# Mutating a minibinder against a Filimonas tetratricopeptide repeat protein

The target is a tetratricopeptide repeat-containing protein from Filimonas, or possibly one domain of it.

Target sequence: MKNTARFQHAFEAANDNNNHEAAIELYNLEIINDPNNYVAWNNRGISRVQLGIEQENRDLILDGISDFRKALEIADKNSIKGHDNAEANLEWANKILTDFD

Starting binder sequence: MSEELEELYRKAKRMYLKMMFALNGPPKFPPSAIDKEAVERFVELFKEMTEDYKEGKLEELKEKFKEFEELYNKLEEAVKKYFRENAQKFME

In silico complex, binder last:
């Protein structure tokens, strides 16, 4: 499958089917194929946080936070403007982590 | 505090956190995509349910949870619709 098709499949798994486990596995493959795909890092982070909330698994939320930081690092290195999604995601994931207990 | 009270509040809290994350993760949804009044009521209900929980008021919490779940389902449908209609924006 081409990167675009796998990426779309991951997005649909997360957002249409609420299947964050499948989305994470597909985003893992996208990141392996292109480690500079900051959108894949950001979107895996989203699914990890959602799954972590659902499973009450703090480590998954922390993994998602790490993914958002990586997305921001990649975007910053490439001077990409408008990557506000990862900043907002990071801010809110940290708030959720504080309220988790 | 009863096990039923604890379990229902934890369920409400997970629903609340998942929705707040979804609504605030991407750039804020435009006013046309999300019913702002529904969001405000959803947040208000959770605050009231938190007070019910702290006071051990199971039946009051259960009654509020009915409307809370209806609002959650409405908001989730709107979020899914927005992501589906704007998918390219989140894949680039």
């Amino acid at each position: 499958m081409k990167n675009t098709a796998r990426f779309q499949h991951a997005f649909e798994a997360a957002n249409d089917n609420n299947n964050h486990e499948a989305a994470i596995e597909l985003y893992n493959l996208e990141i392996i194929n292109d480690p500079n795909n900051y959108v894949a890092w950001n979107n895996r982070g989203i699914s990890r946080v959602q799954l972590g909330i659902e499973q009450e698994n703090r480590d998954l939320i922390l993994d998602g936070i790490s993914d958002f930081r990586k997305a921001l690092e990649i975007a910053d290195k490439n001077s990409i403007k408008g990557h506000d999604n990862a900043e907002a995601n990071l801010e809110w994931a940290n708030k959720i982590l504080t309220d988790f207990d | 505090m009863s096990e039923e009270l604890e379990e229902l509040y934890r369920k409400a809290k997970r629903m609340y956190l998942k929705m707040m994350f979804a609504l605030n993760g991407p750039p804020k949804f435009p006013p046309s995509a999300i019913d702002k009044e529904a969001v405000e009521r959803f947040v208000e209900l959770f605050k009231e349910m938190t007070e019910d929980y702290k006071e051990g008021k199971l039946e009051e919490l259960k009654e509020k949870f009915k409307e809370f779940e209806e609002l959650y389902n409405k908001l989730e449908e709107a979020v899914k619709k927005y992501f589906r209609e704007n998918a390219q924006k989140f894949m680039e």

All structures and binding effects described here are computed predictions, and none has been measured.

## 1. M20I

M20I, in the binder's first helix, is predicted to be beneficial and gives the new working design. Both methionine and isoleucine lie against the target's Trp92, so the contacts alone do not explain the gain. The shorter, branched side chain may cover the indole with less loss of flexibility.

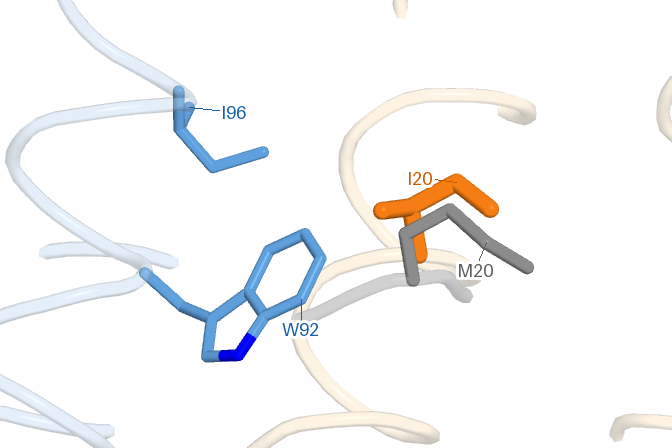
M20I beside target Trp92 and Ile96, with the old side chain gray, the new one orange and target residues blue. Here and below, any dashes link polar atoms that lie close in one sampled model; the description keeps to bonds found in a majority of the models.

## 2. E92Q

E92Q, at the binder's C-terminus, is predicted to be neutral and is not kept. Glutamate and glutamine both merely graze the target near Tyr38 and Val39, so the side-chain charge probably counts for little here.

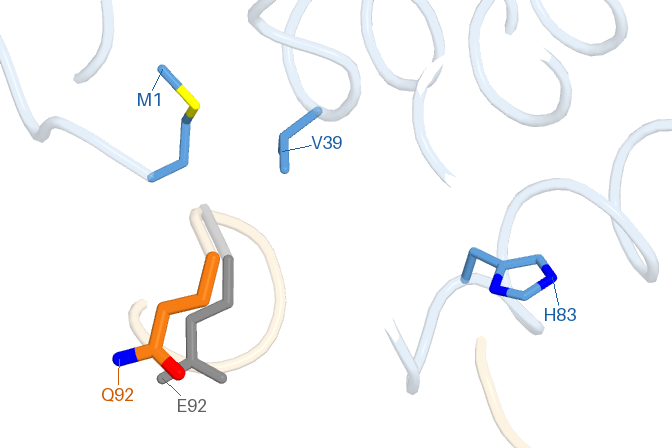
E92Q with target Met1, Val39 and His83.

## 3. F21Y

With F21Y the modelled interface deteriorates, and phenylalanine stays. Binder Phe21 reaches from helix 1 into a largely hydrophobic pocket formed by target Ile46, Val49, Gln50, Phe68, Asn89, Trp92, Ala93 and Ile96. Tyrosine hydrogen-bonds to Asn89 but loses Phe68, suggesting that the new bond does not repay the cost of accommodating a hydroxyl.

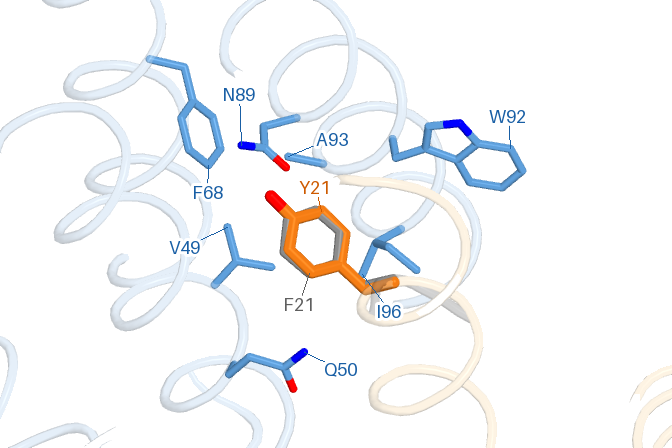
F21Y among target Val49, Gln50, Phe68, Asn89, Trp92, Ala93 and Ile96.

## 4. A87P

The A87P variant is predicted to bind more tightly and becomes the working design. Like alanine, proline rests on target Phe11, and it may also stiffen the binder's C-terminal loop in a useful shape. Nearby, binder Lys89 gains a backbone hydrogen bond to target Asn85 and Phe90 settles against target Asn43, although binder Pro26 and Phe83 lose some packing.

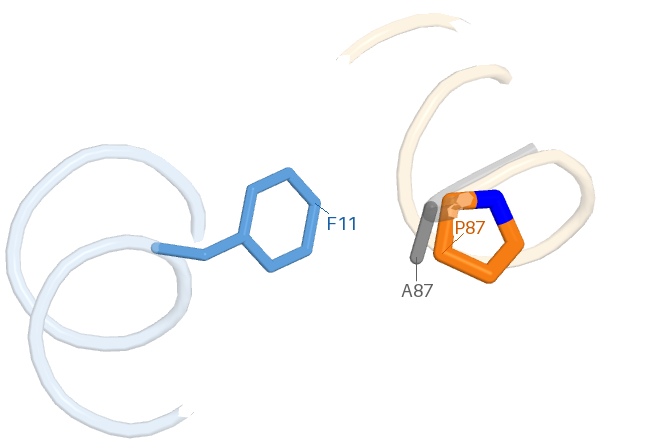
A87P next to target Phe11.

## 5. A22V, L61A, F83I and E92Q

Together, A22V, L61A, F83I and E92Q are predicted to be advantageous, and all are carried forward. In helix 3, binder Ile83 touches target Phe11 and Asn15, where phenylalanine reached only Phe11. Binder Gln92 now leans on target His83 and forms a main-chain hydrogen bond with the backbone of Asp84. Binder position 22 still only brushes target Gln50, and position 61 makes no lasting contact.

Elsewhere, binder Asn24 gains a backbone hydrogen bond to target Trp92 and Pro26 meets target Asn85 and Ala88, while Ile20 leaves Trp92. No single mutation can take the credit, and E92Q alone was neutral in an earlier background.

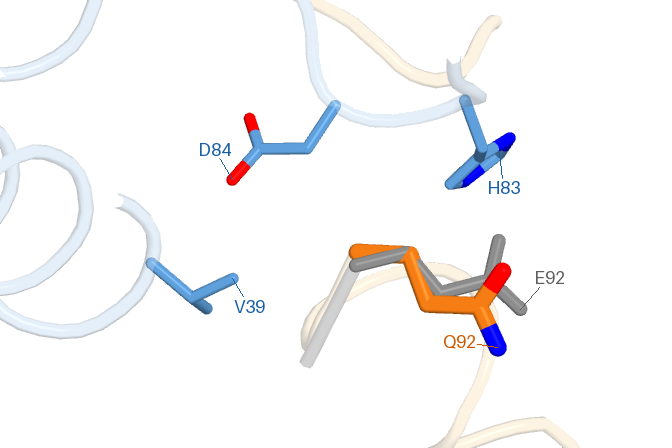
E92Q with target Val39, His83 and Asp84.

## 6. K13M

Predicted binding is weaker with K13M, which is discarded. From helix 1, binder Lys13 hydrogen-bonds to the backbone of target Asp99 and Phe100, at the end of a helix where carbonyls typically welcome a positive donor. Methionine has similar reach but no such group, and it finds no stable contact. The bond from binder Phe90's backbone to target Asn43 also disappears.

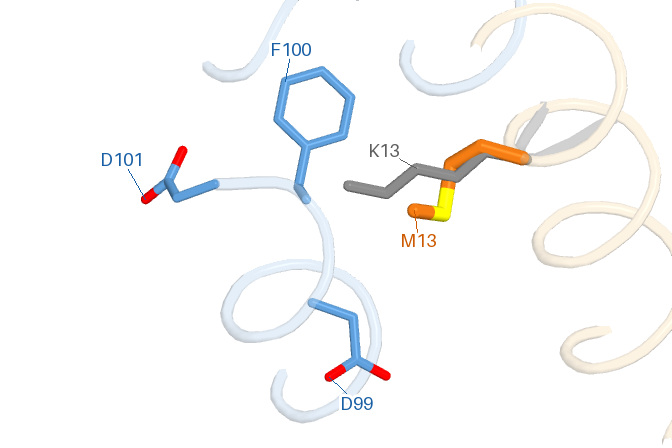
K13M near target Asp99, Phe100 and Asp101.

## 7. K80L

K80L, in helix 3, is predicted to be deleterious, so lysine remains. Binder Lys80 only skims target Asn15, Asp16 and Asn18, whereas leucine packs against Asn15. The added contact does not account for the decline; perhaps this polar, acidic patch prefers a positive charge nearby.

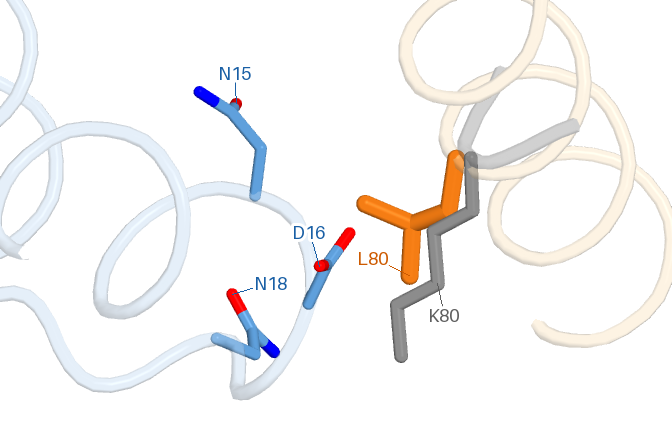
K80L with target Asn15, Asp16 and Asn18.

## 8. F21E

F21E is predicted to be severely damaging and is rejected. The binder can no longer be placed reliably on the target. Glutamate removes the ring that fills the pocket around target Ile46, Phe68 and Trp92, and burying a carboxylate there would probably be very costly.

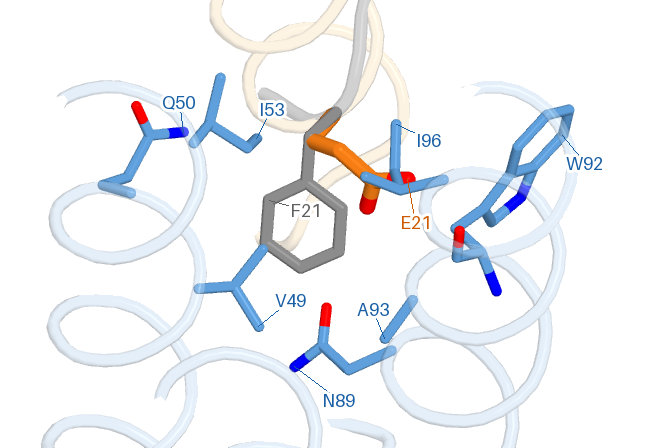
F21E laid onto the earlier design's pose, with target Val49, Gln50, Ile53, Asn89, Trp92, Ala93 and Ile96.

## 9. E76L

The E76L variant is predicted to bind more weakly and is set aside. Binder Glu76, in helix 3, hydrogen-bonds to target Asn18, which leucine cannot do, and no packing replaces the bond. The links from binder Lys13 to target Phe100 and from binder Phe90 to target Asn43 also go, so the cost may not be purely local.

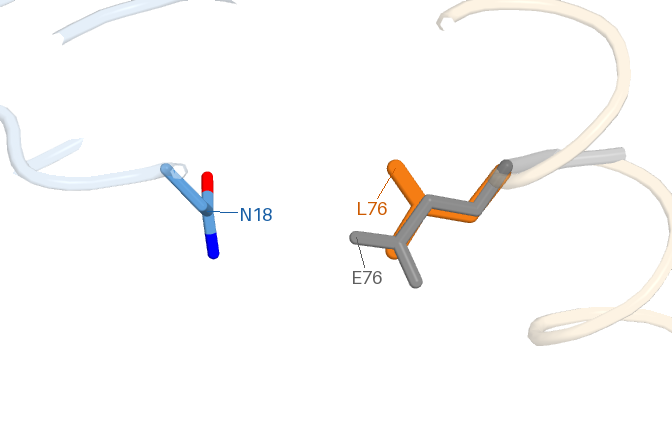
E76L beside target Asn18.

## 10. M91E

The modelled interface deteriorates with M91E, leaving the working design unchanged. Binder Met91, in the C-terminal loop, lies across target Phe7 and Phe11. Glutamate keeps those contacts and adds a hydrogen bond to target Asn3, but binder Phe90 loses its bond to target Asn43. A charged side chain is probably a poorer cover for these aromatic rings.

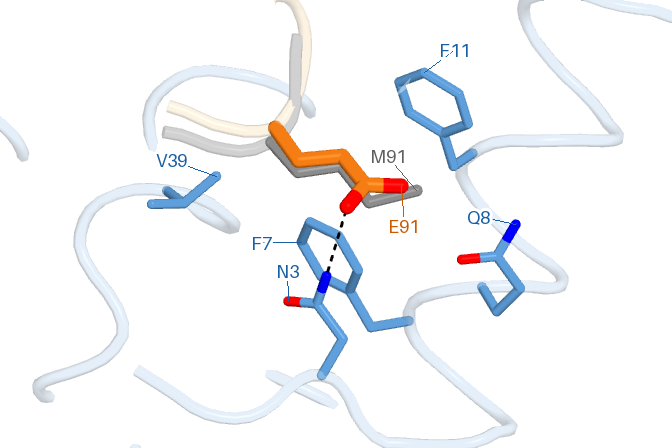
M91E with target Asn3, Phe7, Gln8, Phe11 and Val39.

## 11. R84W

R84W, in helix 3, is predicted to be deleterious and is not adopted. Both side chains make only glancing contact with target Asp16, so the contacts offer little explanation. Arginine formed a salt bridge with Asp16 in the starting design, and some attraction may persist that tryptophan cannot supply.

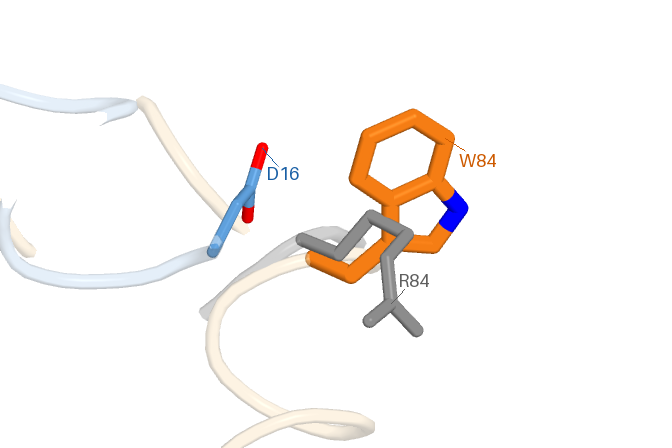
R84W near target Asp16.

## 12. R14D, F21M, K80E and Q92A

Combining R14D, F21M, K80E and Q92A makes predicted binding far weaker, and none is kept. No dependable pose emerges. Binder Arg14, in helix 1, had lain along target Ile53, Glu54 and Glu56 and formed a salt bridge with Glu56, so aspartate would face like charges, as would Glu80 near target Asp16. The binder also loses its pocket ring and the glutamine side chain beside target His83. These effects cannot be separated.

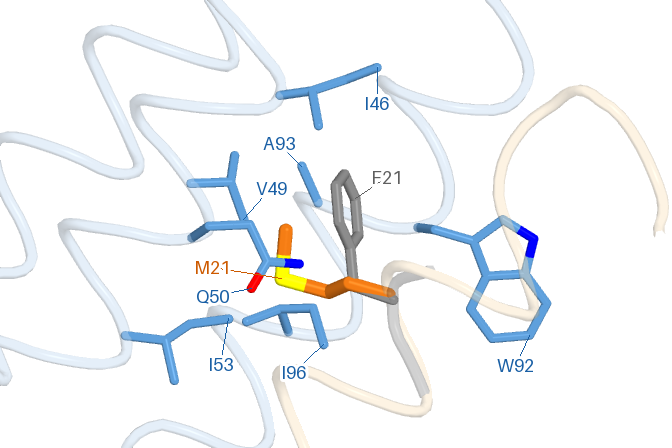
F21M laid onto the earlier design's pose, with target Ile46, Val49, Gln50, Ile53, Trp92, Ala93 and Ile96.

## 13. R14I, L17V, F21H and K89E

R14I, L17V, F21H and K89E are jointly predicted to be highly damaging and are dropped. The pose is too uncertain to read new contacts. Isoleucine cannot pair with target Glu56, valine shortens the side chain that covered target Ile53 and Ile96, and histidine brings polarity into the pocket. Binder Lys89 had no persistent contact, making the helix 1 mutations likelier causes, though none is isolated.

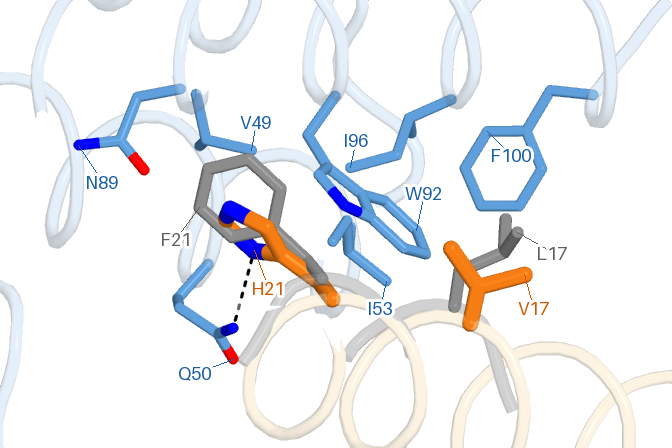
F21H and L17V with target Val49, Gln50, Ile53, Asn89, Trp92, Ile96 and Phe100.

## 14. N24L, P27A, K80R and M91H

With N24L, P27A, K80R and M91H the modelled interface deteriorates sharply, and the working design stands. No trustworthy pose is found even though binder Phe21 is intact. Binder Asn24 had engaged target Trp92 and Met91 had covered target Phe7 and Phe11, while Pro27 and Lys80 had little or no contact. Disturbing both aromatic patches could explain the result, as could a change in loop shape.

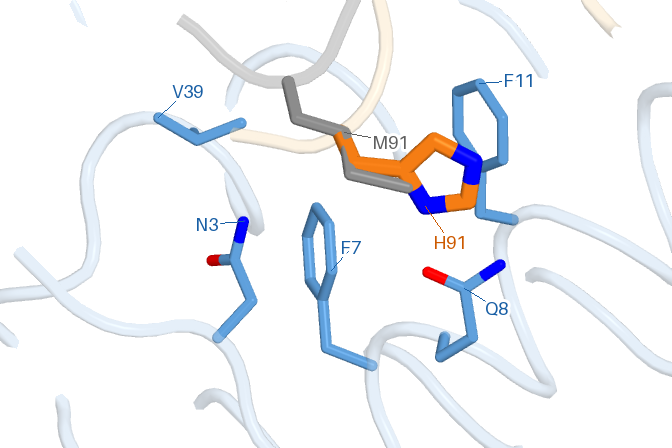
M91H laid onto the earlier design's pose, with target Asn3, Phe7, Gln8, Phe11 and Val39.

## 15. R10V, P27A, E76Q and K89I

The variant carrying R10V, P27A, E76Q and K89I is predicted to bind much more weakly and is rejected. Binder Val10, in helix 1, gives up arginine's salt bridge to target Glu56, and binder Gln76 fails to hold target Asn18. Binder Arg14 also loses packing on target Ile53 and Glu56, while position 27 stays out of steady contact. New packing, including binder Ile89 on target Asn85, apparently cannot compensate, although no one mutation can be blamed.

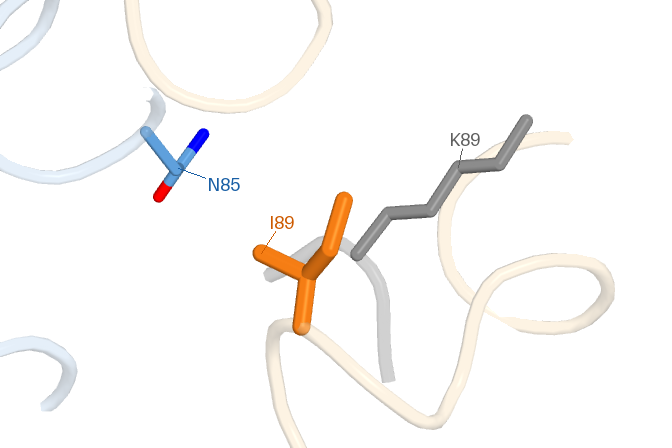
K89I beside target Asn85, with the old binder laid onto the new pose.

## 16. K18N

K18N weakens predicted binding and is not retained. Binder Lys18, in helix 1, runs along target Gln50 and Ile53, makes a backbone hydrogen bond to Gln50 and forms a salt bridge with Glu54. Asparagine keeps only the packing on Gln50, suggesting that both length and charge matter.

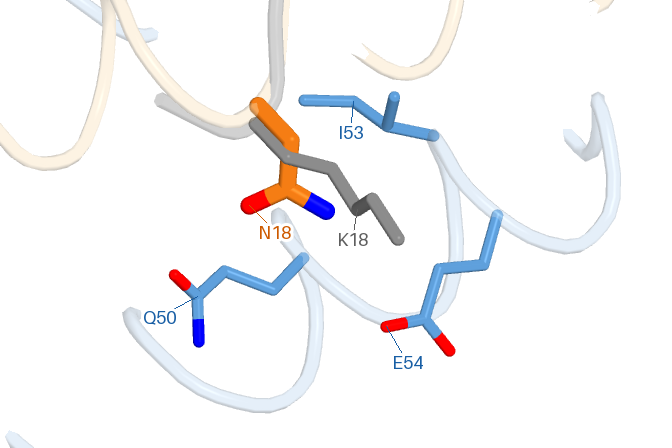
K18N with target Gln50, Ile53 and Glu54.

## 17. P27I

P27I, in the loop after helix 1, is predicted to be tolerated but brings no clear gain, so proline stays. Binder Pro27 has no stable contact, and isoleucine only brushes target Asn85, consistent with a peripheral position.

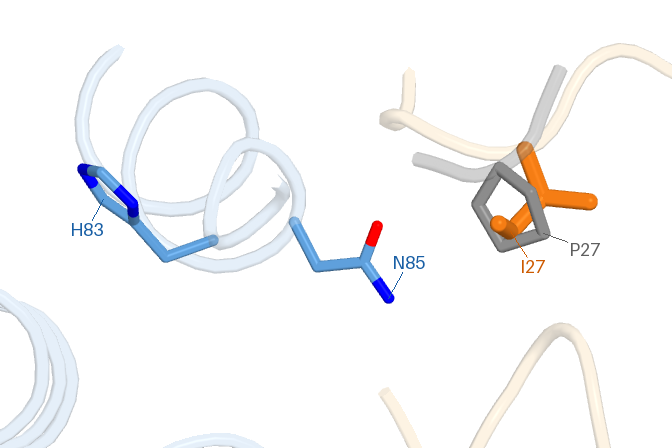
P27I near target His83 and Asn85.

## The resulting design

The best design is variant 5, carrying M20I, A22V, L61A, F83I, A87P and E92Q. It is predicted to bind far more tightly than the starting binder, with a confidently modelled interface.

Final binder sequence: MSEELEELYRKAKRMYLKMIFVLNGPPKFPPSAIDKEAVERFVELFKEMTEDYKEGKLEEAKEKFKEFEELYNKLEEAVKKYIRENPQKFMQ

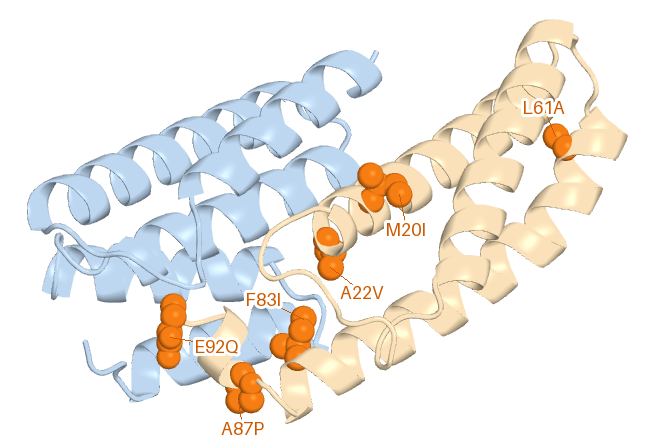
The final complex, with the target pale blue, the binder pale orange and side chains that differ from the start as orange spheres.

## What this target wants

The predictions favor phenylalanine at binder position 21, filling the pocket around target Ile46, Phe68, Trp92 and Ile96, with Leu17 and Asn24 packed alongside. Adding a hydroxyl there is unfavorable, and a negative charge much more so.

Around the pocket, they favor long, basic binder side chains: Arg10 and Arg14 toward target Glu56, Lys18 toward Glu54, and Lys13 toward the backbone of Asp99 and Phe100. The evidence is direct for the lysines, whereas these arginines were changed only in combinations.

At target Phe7 and Phe11, the models favor nonpolar cover from binder Ile83, Pro87, Phe90 and Met91, and disfavor glutamate at 91. The neighboring polar patch, target Asn15, Asp16 and Asn18, appears best served by binder Glu76, Lys80 and Arg84. Avoid trading these charges for hydrophobic bulk, and do not assume that an added contact improves predicted binding.